Tuning a minibinder against a mycobacterial DUF2505 protein

The target was a DUF2505 domain-containing protein from Mycobacterium. Its site combined strands, helices and loops into a largely hydrophobic surface interspersed with polar side chains.

Target sequence: MPRSFDASVDFPVTVDQVHSALCDEDYWQARIAAFQAGTATLDSLTVDSDDTVTVAVSLGVSRDRLPALVTKLAGGDLEWTQTQRWSPVGRDRVRGEINMAVARVSASAAGQGLLVPDGNGSRLDLTGTVKVKVPVVGGAIERFLGSQLGNDLRAFERFTTEWIAENH

Starting binder, 63 residues: SEELLAELLKEAKKLQKEVPNVPSPFFMFGADDDKKKKDGKKKKKKKLALQAIMAALLVYASN

Structure prediction before any mutation:
Amino acid sequence: MPRSFDASVDFPVTVDQVHSALCDEDYWQARIAAFQAGTATLDSLTVDSDDTVTVAVSLGVSRDRLPALVTKLAGGDLEWTQTQRWSPVGRDRVRGEINMAVARVSASAAGQGLLVPDGNGSRLDLTGTVKVKVPVVGGAIERFLGSQLGNDLRAFERFTTEWIAENH
Amino acid sequence: SEELLAELLKEAKKLQKEVPNVPSPFFMFGADDDKKKKDGKKKKKKKLALQAIMAALLVYASN
């Protein structure tokens, strides 16, 4: 059974403002450009007729830039993909689905979130799961990775709030 | 190997104590430098190393 982790973050901007950013290609290109550990590319961004946005990103760290301990484990470049889907639900909420996969196999990590109104702003509540297949150290790895989810959400909020302020 | 994964985890925990608040590769994948704080060259390098190690743990422990 995969280990599950919960985190929340408050935005000083509305659900509609956050959703609008997520539908904007310039927002995603800016997020990708901020990935300093390696390289990332926007594989696709589509917005359908109900304003569901689906985003796919490929990420990698070339072998030359990996810490020495990582290169002992990896046979080459470190590569993974991430998809995100953000769907309006009801009148004032947006559901998020996040999947991370390696080598086009099933998701190594997944998340589901709900962006809701909160006062004059909004709040994202996210549940993440991590699937780790090593028997002895796997639980410790799951706990460590899951404990970083709050850091992810705070970084998401800071970046998105700043981007909205600069691009509205 | 599982031994190398355990060694990576130990290094990640050590780095996290030195450079807290580094985002993981799960959801937000950029190194988010606090604009109000100027990180030194050594601290930035540790943040990037921690991000790479977290990505490697996720990639290689799940396969």
């Amino acid at each position: 059974m995969p280990r599950s982790f919960d985190a929340s973050v408050d935005f000083p901007v509305t659900v509609d403002q956050v959703h609008s950013a997520l539908c904007d290609e310039d927002y995603w290109q800016a997020r990708i450009a901020a990935f300093q550990a390696g390289t990332a590319t926007l594989d696709s961004l589509t917005v359908d007729s109900d304003d569901t946005v689906t985003v796919a990103v490929s990420l990698g760290v070339s072998r030359d830039r990996l810490p020495a301990l990582v290169t002992k484990l990896a046979g080459g470049d470190l590569e993974w993909t991430q998809t995100q889907r953000w769907s309006p639900v009801g009148r004032d909420r947006v559901r998020g689905e996040i999947n991370m996969a390696v080598a086009r196999v099933s998701a190594s990590a997944a998340g589901q979130g709900l962006l809701v109104p909160d006062g004059n702003g909004s709040r994202l509540d996210l549940t993440g799961t991590v699937k780790v297949k090593v028997p002895v150290v796997g639980g410790a790895i799951e706990r460590f990775l899951g404990s970083q989810l709050g850091n992810d959400l705070r970084a998401f909020e800071r970046f998105t709030t700043e981007w909205i302020a600069e691009n509205h | 190997s599982e031994e190398l994964l355990a060694e990576l985890l130990k290094e990640a925990k050590k780095l996290q104590k030195e450079v807290p608040n580094v985002p993981s590769p799960f959801f937000m994948f950029g190194a988010d430098d606090d604009k109000k704080k100027k990180d030194g060259k050594k601290k930035k390098k540790k943040k990037l190393a921690l991000q790479a190690i977290m990505a490697a743990l996720l990639v290689y422990a799940s396969n």

The binder's first helix lay against target L69, L73 and F144. A loop reached target R31, Q82 and D152, and the second helix ran past target L78, W80 and L145. All structures and effects described here came from a computational model and remain plausible but untested predictions. Each trial was built on and compared with the best design so far, called the baseline.

The first trial combined L8->E and F26->H. Binder L8, in the first helix, had rested on target L69 and V70, while F26, in the loop, had touched target A109, A110 and L149 and hydrogen-bonded to Q82 through its backbone. The predicted loss was large, and the pair was dropped. No reliable pose emerged. A carboxylate against hydrophobic side chains was a plausible cause, although the two replacements could not be judged separately.

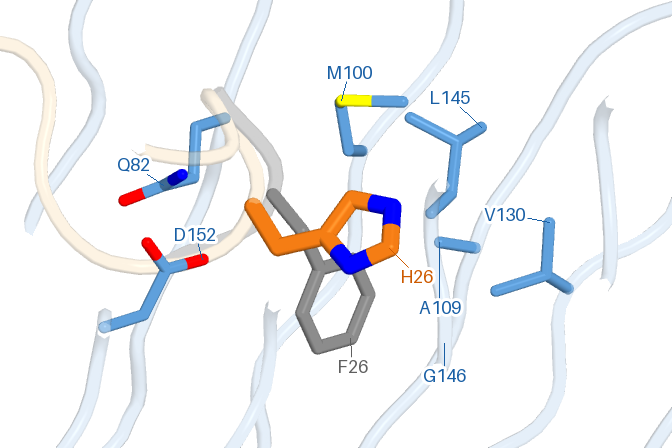
F26->H, with the old side chain gray, the new one orange and target residues, including Q82, M100 and A109, blue. Dashes in these pictures mark polar contacts in a single prediction; the text goes by what most predictions agree on, which may be fewer bonds.

Next came A31->S in the loop and A56->T in the second helix. Binder A31 had grazed target A34 and Q36, and A56 had sat against target V70 and L78. Predicted binding hardly moved, so the baseline stood. S31 still brushed A34 and T56 kept only V70, suggesting that small polar groups fitted without offering anything new.

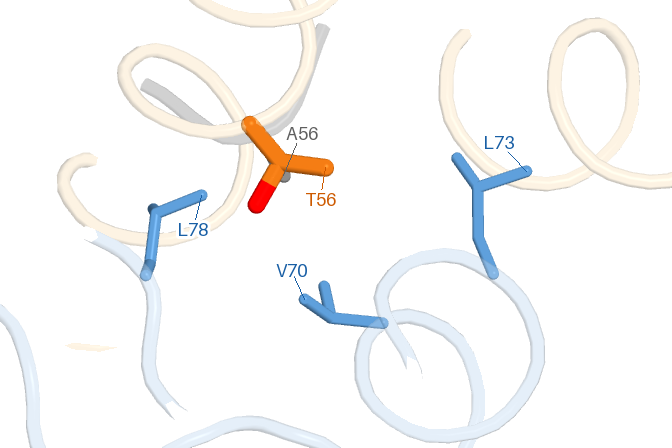
A56->T beside target V70, L73 and L78.

The third trial made D32->Y and Q51->V. Binder D32, in the loop, had touched target A155 and formed a salt bridge with R158, while Q51, in the second helix, had scarcely reached target A37. The variant tied with the baseline in silico and was set aside. Y32 only skimmed target A34 and Q36, and V51 settled on A37. Either the salt bridge mattered little or the new packing offset its loss.

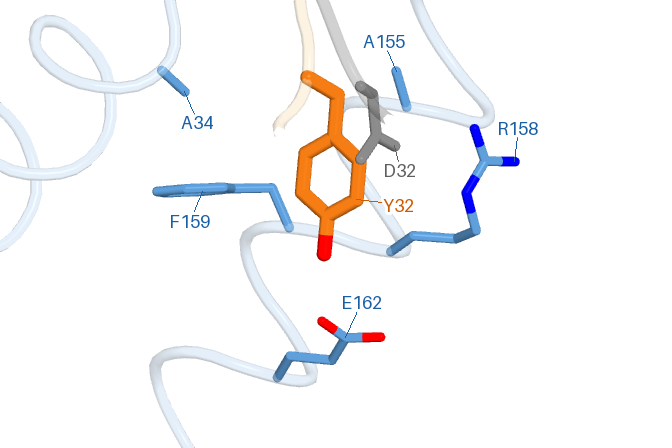
D32->Y with target A34, A155 and R158.

E2->W and D33->E followed. At the start of the first helix, binder E2 had lain along target V134 to V137, hydrogen-bonding to the backbone of V136 and V137. Loop residue D33 had no stable partner. There was no predicted gain or loss, and neither replacement was kept. W2 covered target P135, V136 and V137, perhaps trading hydrogen bonds for nonpolar contact, while E33 just reached target R158.

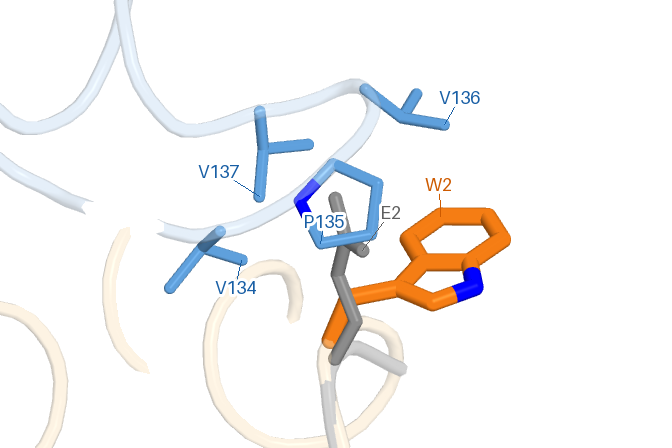
E2->W against target V134, P135, V136 and V137.

The fifth trial paired N21->G with Y60->L. Binder N21, in the loop, had lightly touched target N151 and R154, and Y60, in the second helix, had rested on target L73, A74 and L78. This design outperformed the baseline in silico and took its place. L60 kept the same partners, G21 still brushed N151, and binder V22 gained a backbone hydrogen bond to N151. Glycine may have let the loop settle, or leucine may have better suited the aliphatic patch, but neither was tested alone.

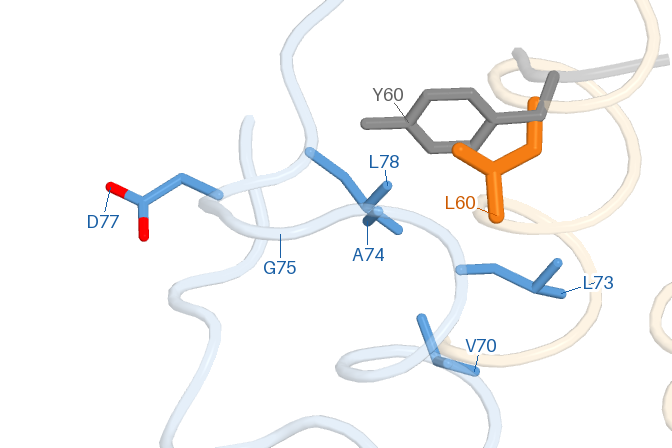
Y60->L among target L73, A74 and L78.

On that background, the loop received M28->N and D32->W. Binder M28 had contacted target D152 and F156, with a backbone hydrogen bond to R31, while D32 now only grazed target A155 and R158. The modelled interface was about as good as before, and the baseline stayed. N28 hydrogen-bonded to R31 and the A155 backbone while retaining F156, so polar bonds may have stood in for methionine's packing. W32 made little contact.

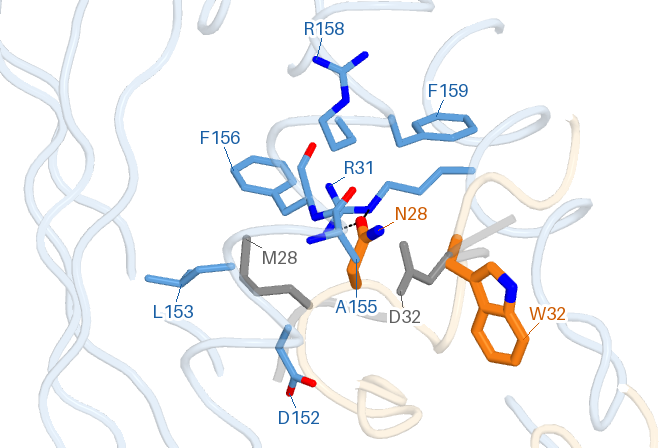
M28->N and D32->W near target R31, A155, F156 and R158.

The seventh trial introduced D33->S in the loop and L50->K in the second helix. Binder D33 had lacked a lasting contact, and L50 had just reached target F144. The pair was neutral in silico and was not retained. S33 brushed target E162 and K50 hydrogen-bonded to target Q148, a bond that probably added little because water competes well for such groups.

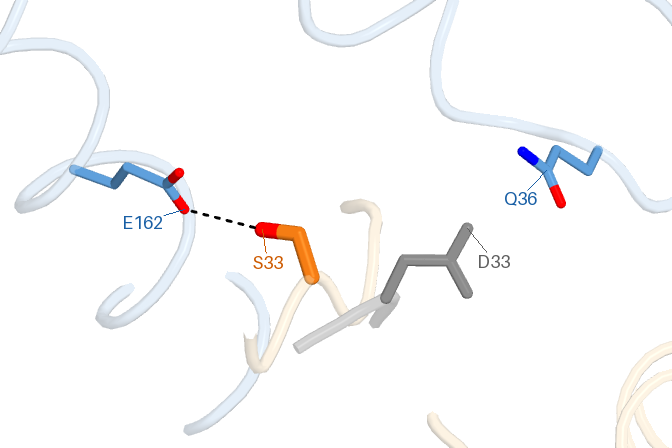
D33->S with target Q36 and E162.

A52->S and L57->F both altered the second helix. Binder A52 had made glancing contact with target V61, L66 and L78, and L57 had nestled against target I141, F144 and L145. Predicted binding stayed level, leaving the baseline in place. S52 met target P67 and F57 kept leucine's partners, which suggested that leucine already covered this patch adequately.

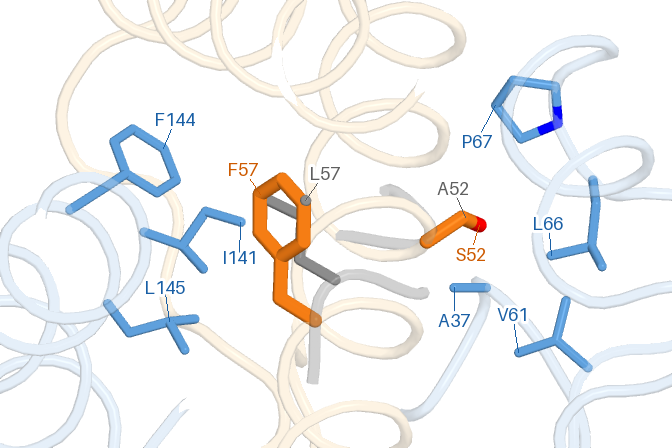
L57->F and A52->S with target P67, I141, F144 and L145.

The ninth trial made F26->N and K44->Q. Binder F26 had leaned on target M100, A109 and L145, with its backbone bonded to Q82, and K44, in the second helix, had hydrogen-bonded to target Q36. The variant matched the baseline in silico without displacing it. N26 lost the ring's packing, but both hydrogen bonds survived, and binder F27 added a backbone bond to Q82. The ring thus seemed dispensable here, which cast more suspicion on L8->E in the first trial.

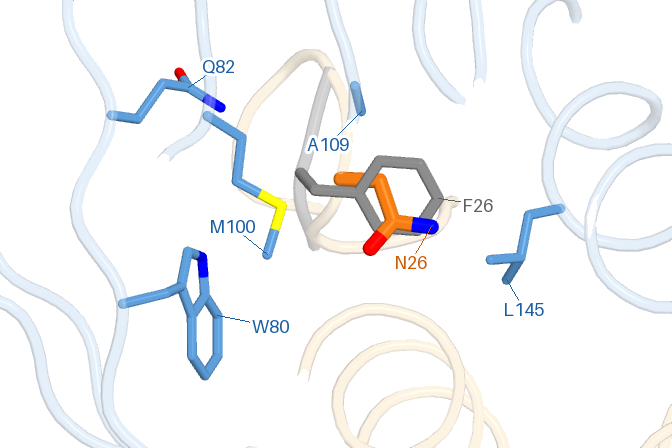
F26->N among target Q82, M100, A109 and L145.

Then came Q51->F and A52->L. Binder Q51 had rested on target A37, and A52 had sat at the fringe of target V61, L66 and L78. No predicted advantage or penalty resulted, and both were left behind. F51 covered target F35 and A37, and L52 reached V61 and P67. Binder P25 lost its own contact with F35, so the extra bulk may simply have redistributed the packing.

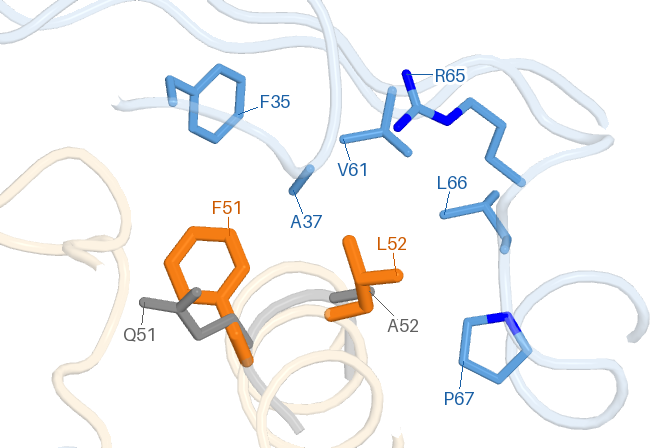
A52->L and Q51->F beside target F35, A37, V61 and P67.

The eleventh trial combined F27->Y with D32->Y. Binder F27 had touched target A110, G128, L149 and D152, with a backbone bond to D152, while D32 had skimmed target A155 and R158. The modelled interface held steady, and so did the baseline. Y27 kept those contacts and added target A109 and hydrogen bonds to Q82 and the T129 backbone, whereas Y32 found no stable partner. The contacts did not explain why the added bonds brought no benefit.

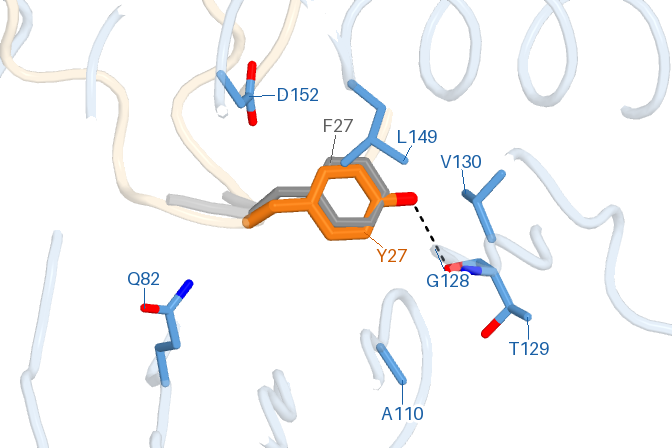
F27->Y with target Q82, T129, L149 and D152.

Q16->E and L58->F were tried next. Binder Q16, in the first helix, had lain on target F144 and hydrogen-bonded to Q148. L58, in the second helix, had faced target M100, S108, A109 and L145. The pair was predicted to boost binding and joined the baseline. E16 preserved glutamine's contacts, while F58 kept leucine's and also reached target W80 and V102. Fuller occupation of this hydrophobic pocket was the likeliest reason, though the new charge at position 16 could have contributed.

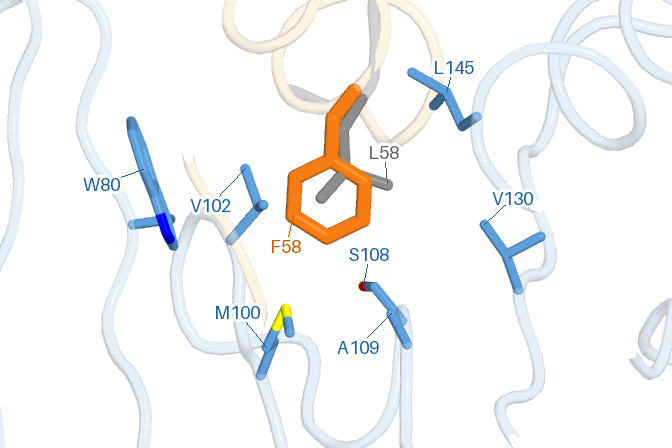
L58->F among target W80, M100, V102 and L145.

The thirteenth trial made L4->K and F26->R. Binder L4, in the first helix, had covered target L69 and L73, and F26 now lay against target W80, M100 and L145. The variant underperformed in silico and was discarded. K4 retained only L73. R26 lost W80 but kept M100, L145 and the Q82 bond, and added a hydrogen bond to the L145 backbone. Since neutral asparagine had been tolerated at position 26, the cost may have come from placing charge in nonpolar surroundings at either site.

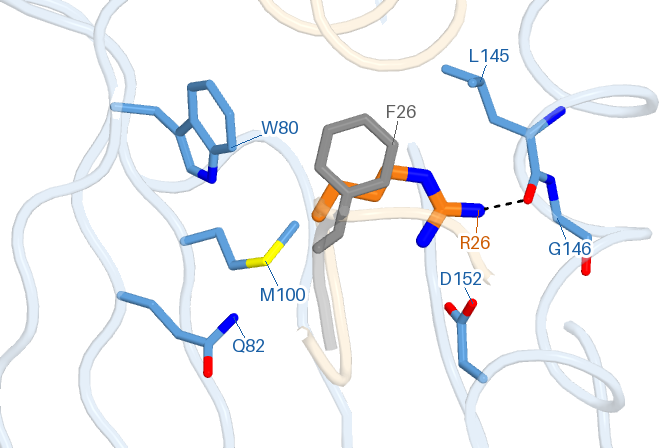
F26->R beside target W80, Q82, M100 and L145.

F27->I was then paired with A61->D. Binder F27 had contacted target I98, D152 and L153, with a backbone bond to R31. A61, near the end of the second helix, had touched target V132 and V134 and bonded backbone to backbone with K133. The modelled interface deteriorated, and the pair was rejected. I27 kept its partners and gained others, including target L126 and F156, whereas D61 lost V134 and the K133 bond. That pointed to aspartate as the likelier cause, without clearing isoleucine.

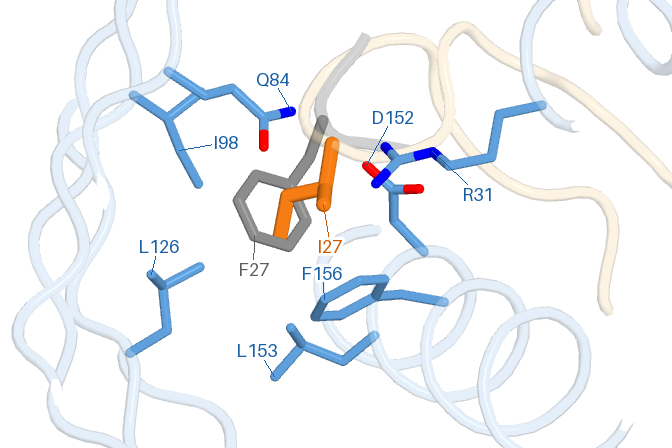
F27->I with target R31, I98, L126, D152 and F156.

The fifteenth trial introduced A12->D and F58->W. Binder A12, in the first helix, had sat against target F144, and F58 had occupied the pocket lined by target W80, M100, V102 and L145. These replacements were predicted to diminish binding sharply and were abandoned. The binder could not be placed with confidence, so any explanation was tentative. Aspartate may have been unwelcome against an aromatic ring, tryptophan may have overfilled the pocket, or both.

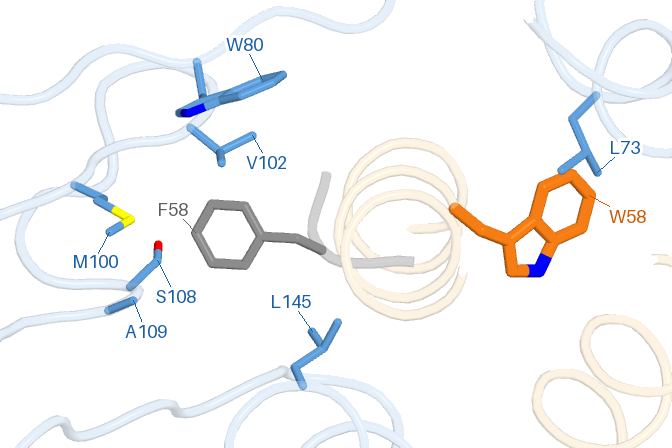
F58->W laid onto the earlier design's pose, among target W80, M100, V102 and L145.

Another trial combined E2->A and K35->M. Binder E2 had touched target V134, P135 and V136 and bonded to the backbone of V136 and V137, while K35, in the loop, had formed a salt bridge with target E166. Predicted binding was essentially unchanged, and the baseline remained. A2 only grazed V137 and M35 had no lasting contact, suggesting that these peripheral interactions contributed little.

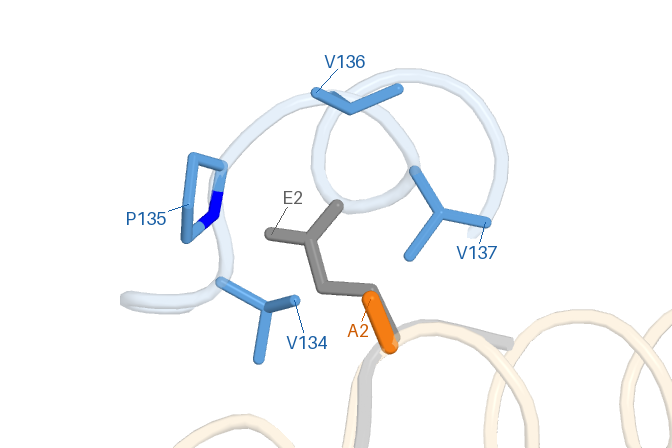
E2->A beside target V134, P135, V136 and V137.

The best design came from the twelfth trial. It carried Q16->E, N21->G, L58->F and Y60->L, and it outperformed the starting binder in silico, with a confidently modelled interface.

Final sequence: SEELLAELLKEAKKLEKEVPGVPSPFFMFGADDDKKKKDGKKKKKKKLALQAIMAALFVLASN

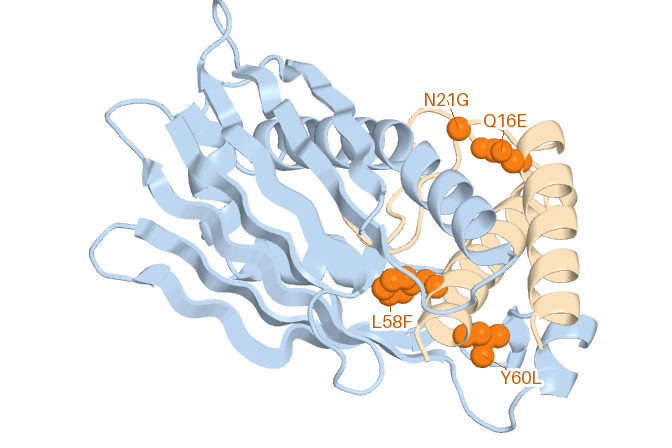
The final complex, with the target pale blue, the binder pale orange and the side chains that differ from the start as orange spheres.

Overall, the predictions favored a binder with nonpolar helical faces. Binder L4 and L8 covered the patch around target L69, while binder L9, A12, M54 and L57 surrounded target F144. The preferred design had phenylalanine at 58 reaching target W80 and V102, leucine at 60 against target L73 and L78, glycine at 21 and glutamate at 16, although these arrived in pairs. A small alanine at 61 accompanied the backbone bond to target K133. In the loop, binder S24 bonded to target D152, the backbone at 26 bonded to target Q82, and F29, which was never varied, lay among target W28, I32 and F35.

Positions 26 and 28 accepted asparagine and 27 accepted tyrosine, while replacements at 2, 32, 33 and 35 made little predicted difference. What the predictions disfavored was new charge against hydrophobic parts of the target. Every variant that underperformed put a charge at binder position 4, 8, 12, 26 or 61, though always as part of a double replacement. A ring larger than phenylalanine at 58 also remained suspect.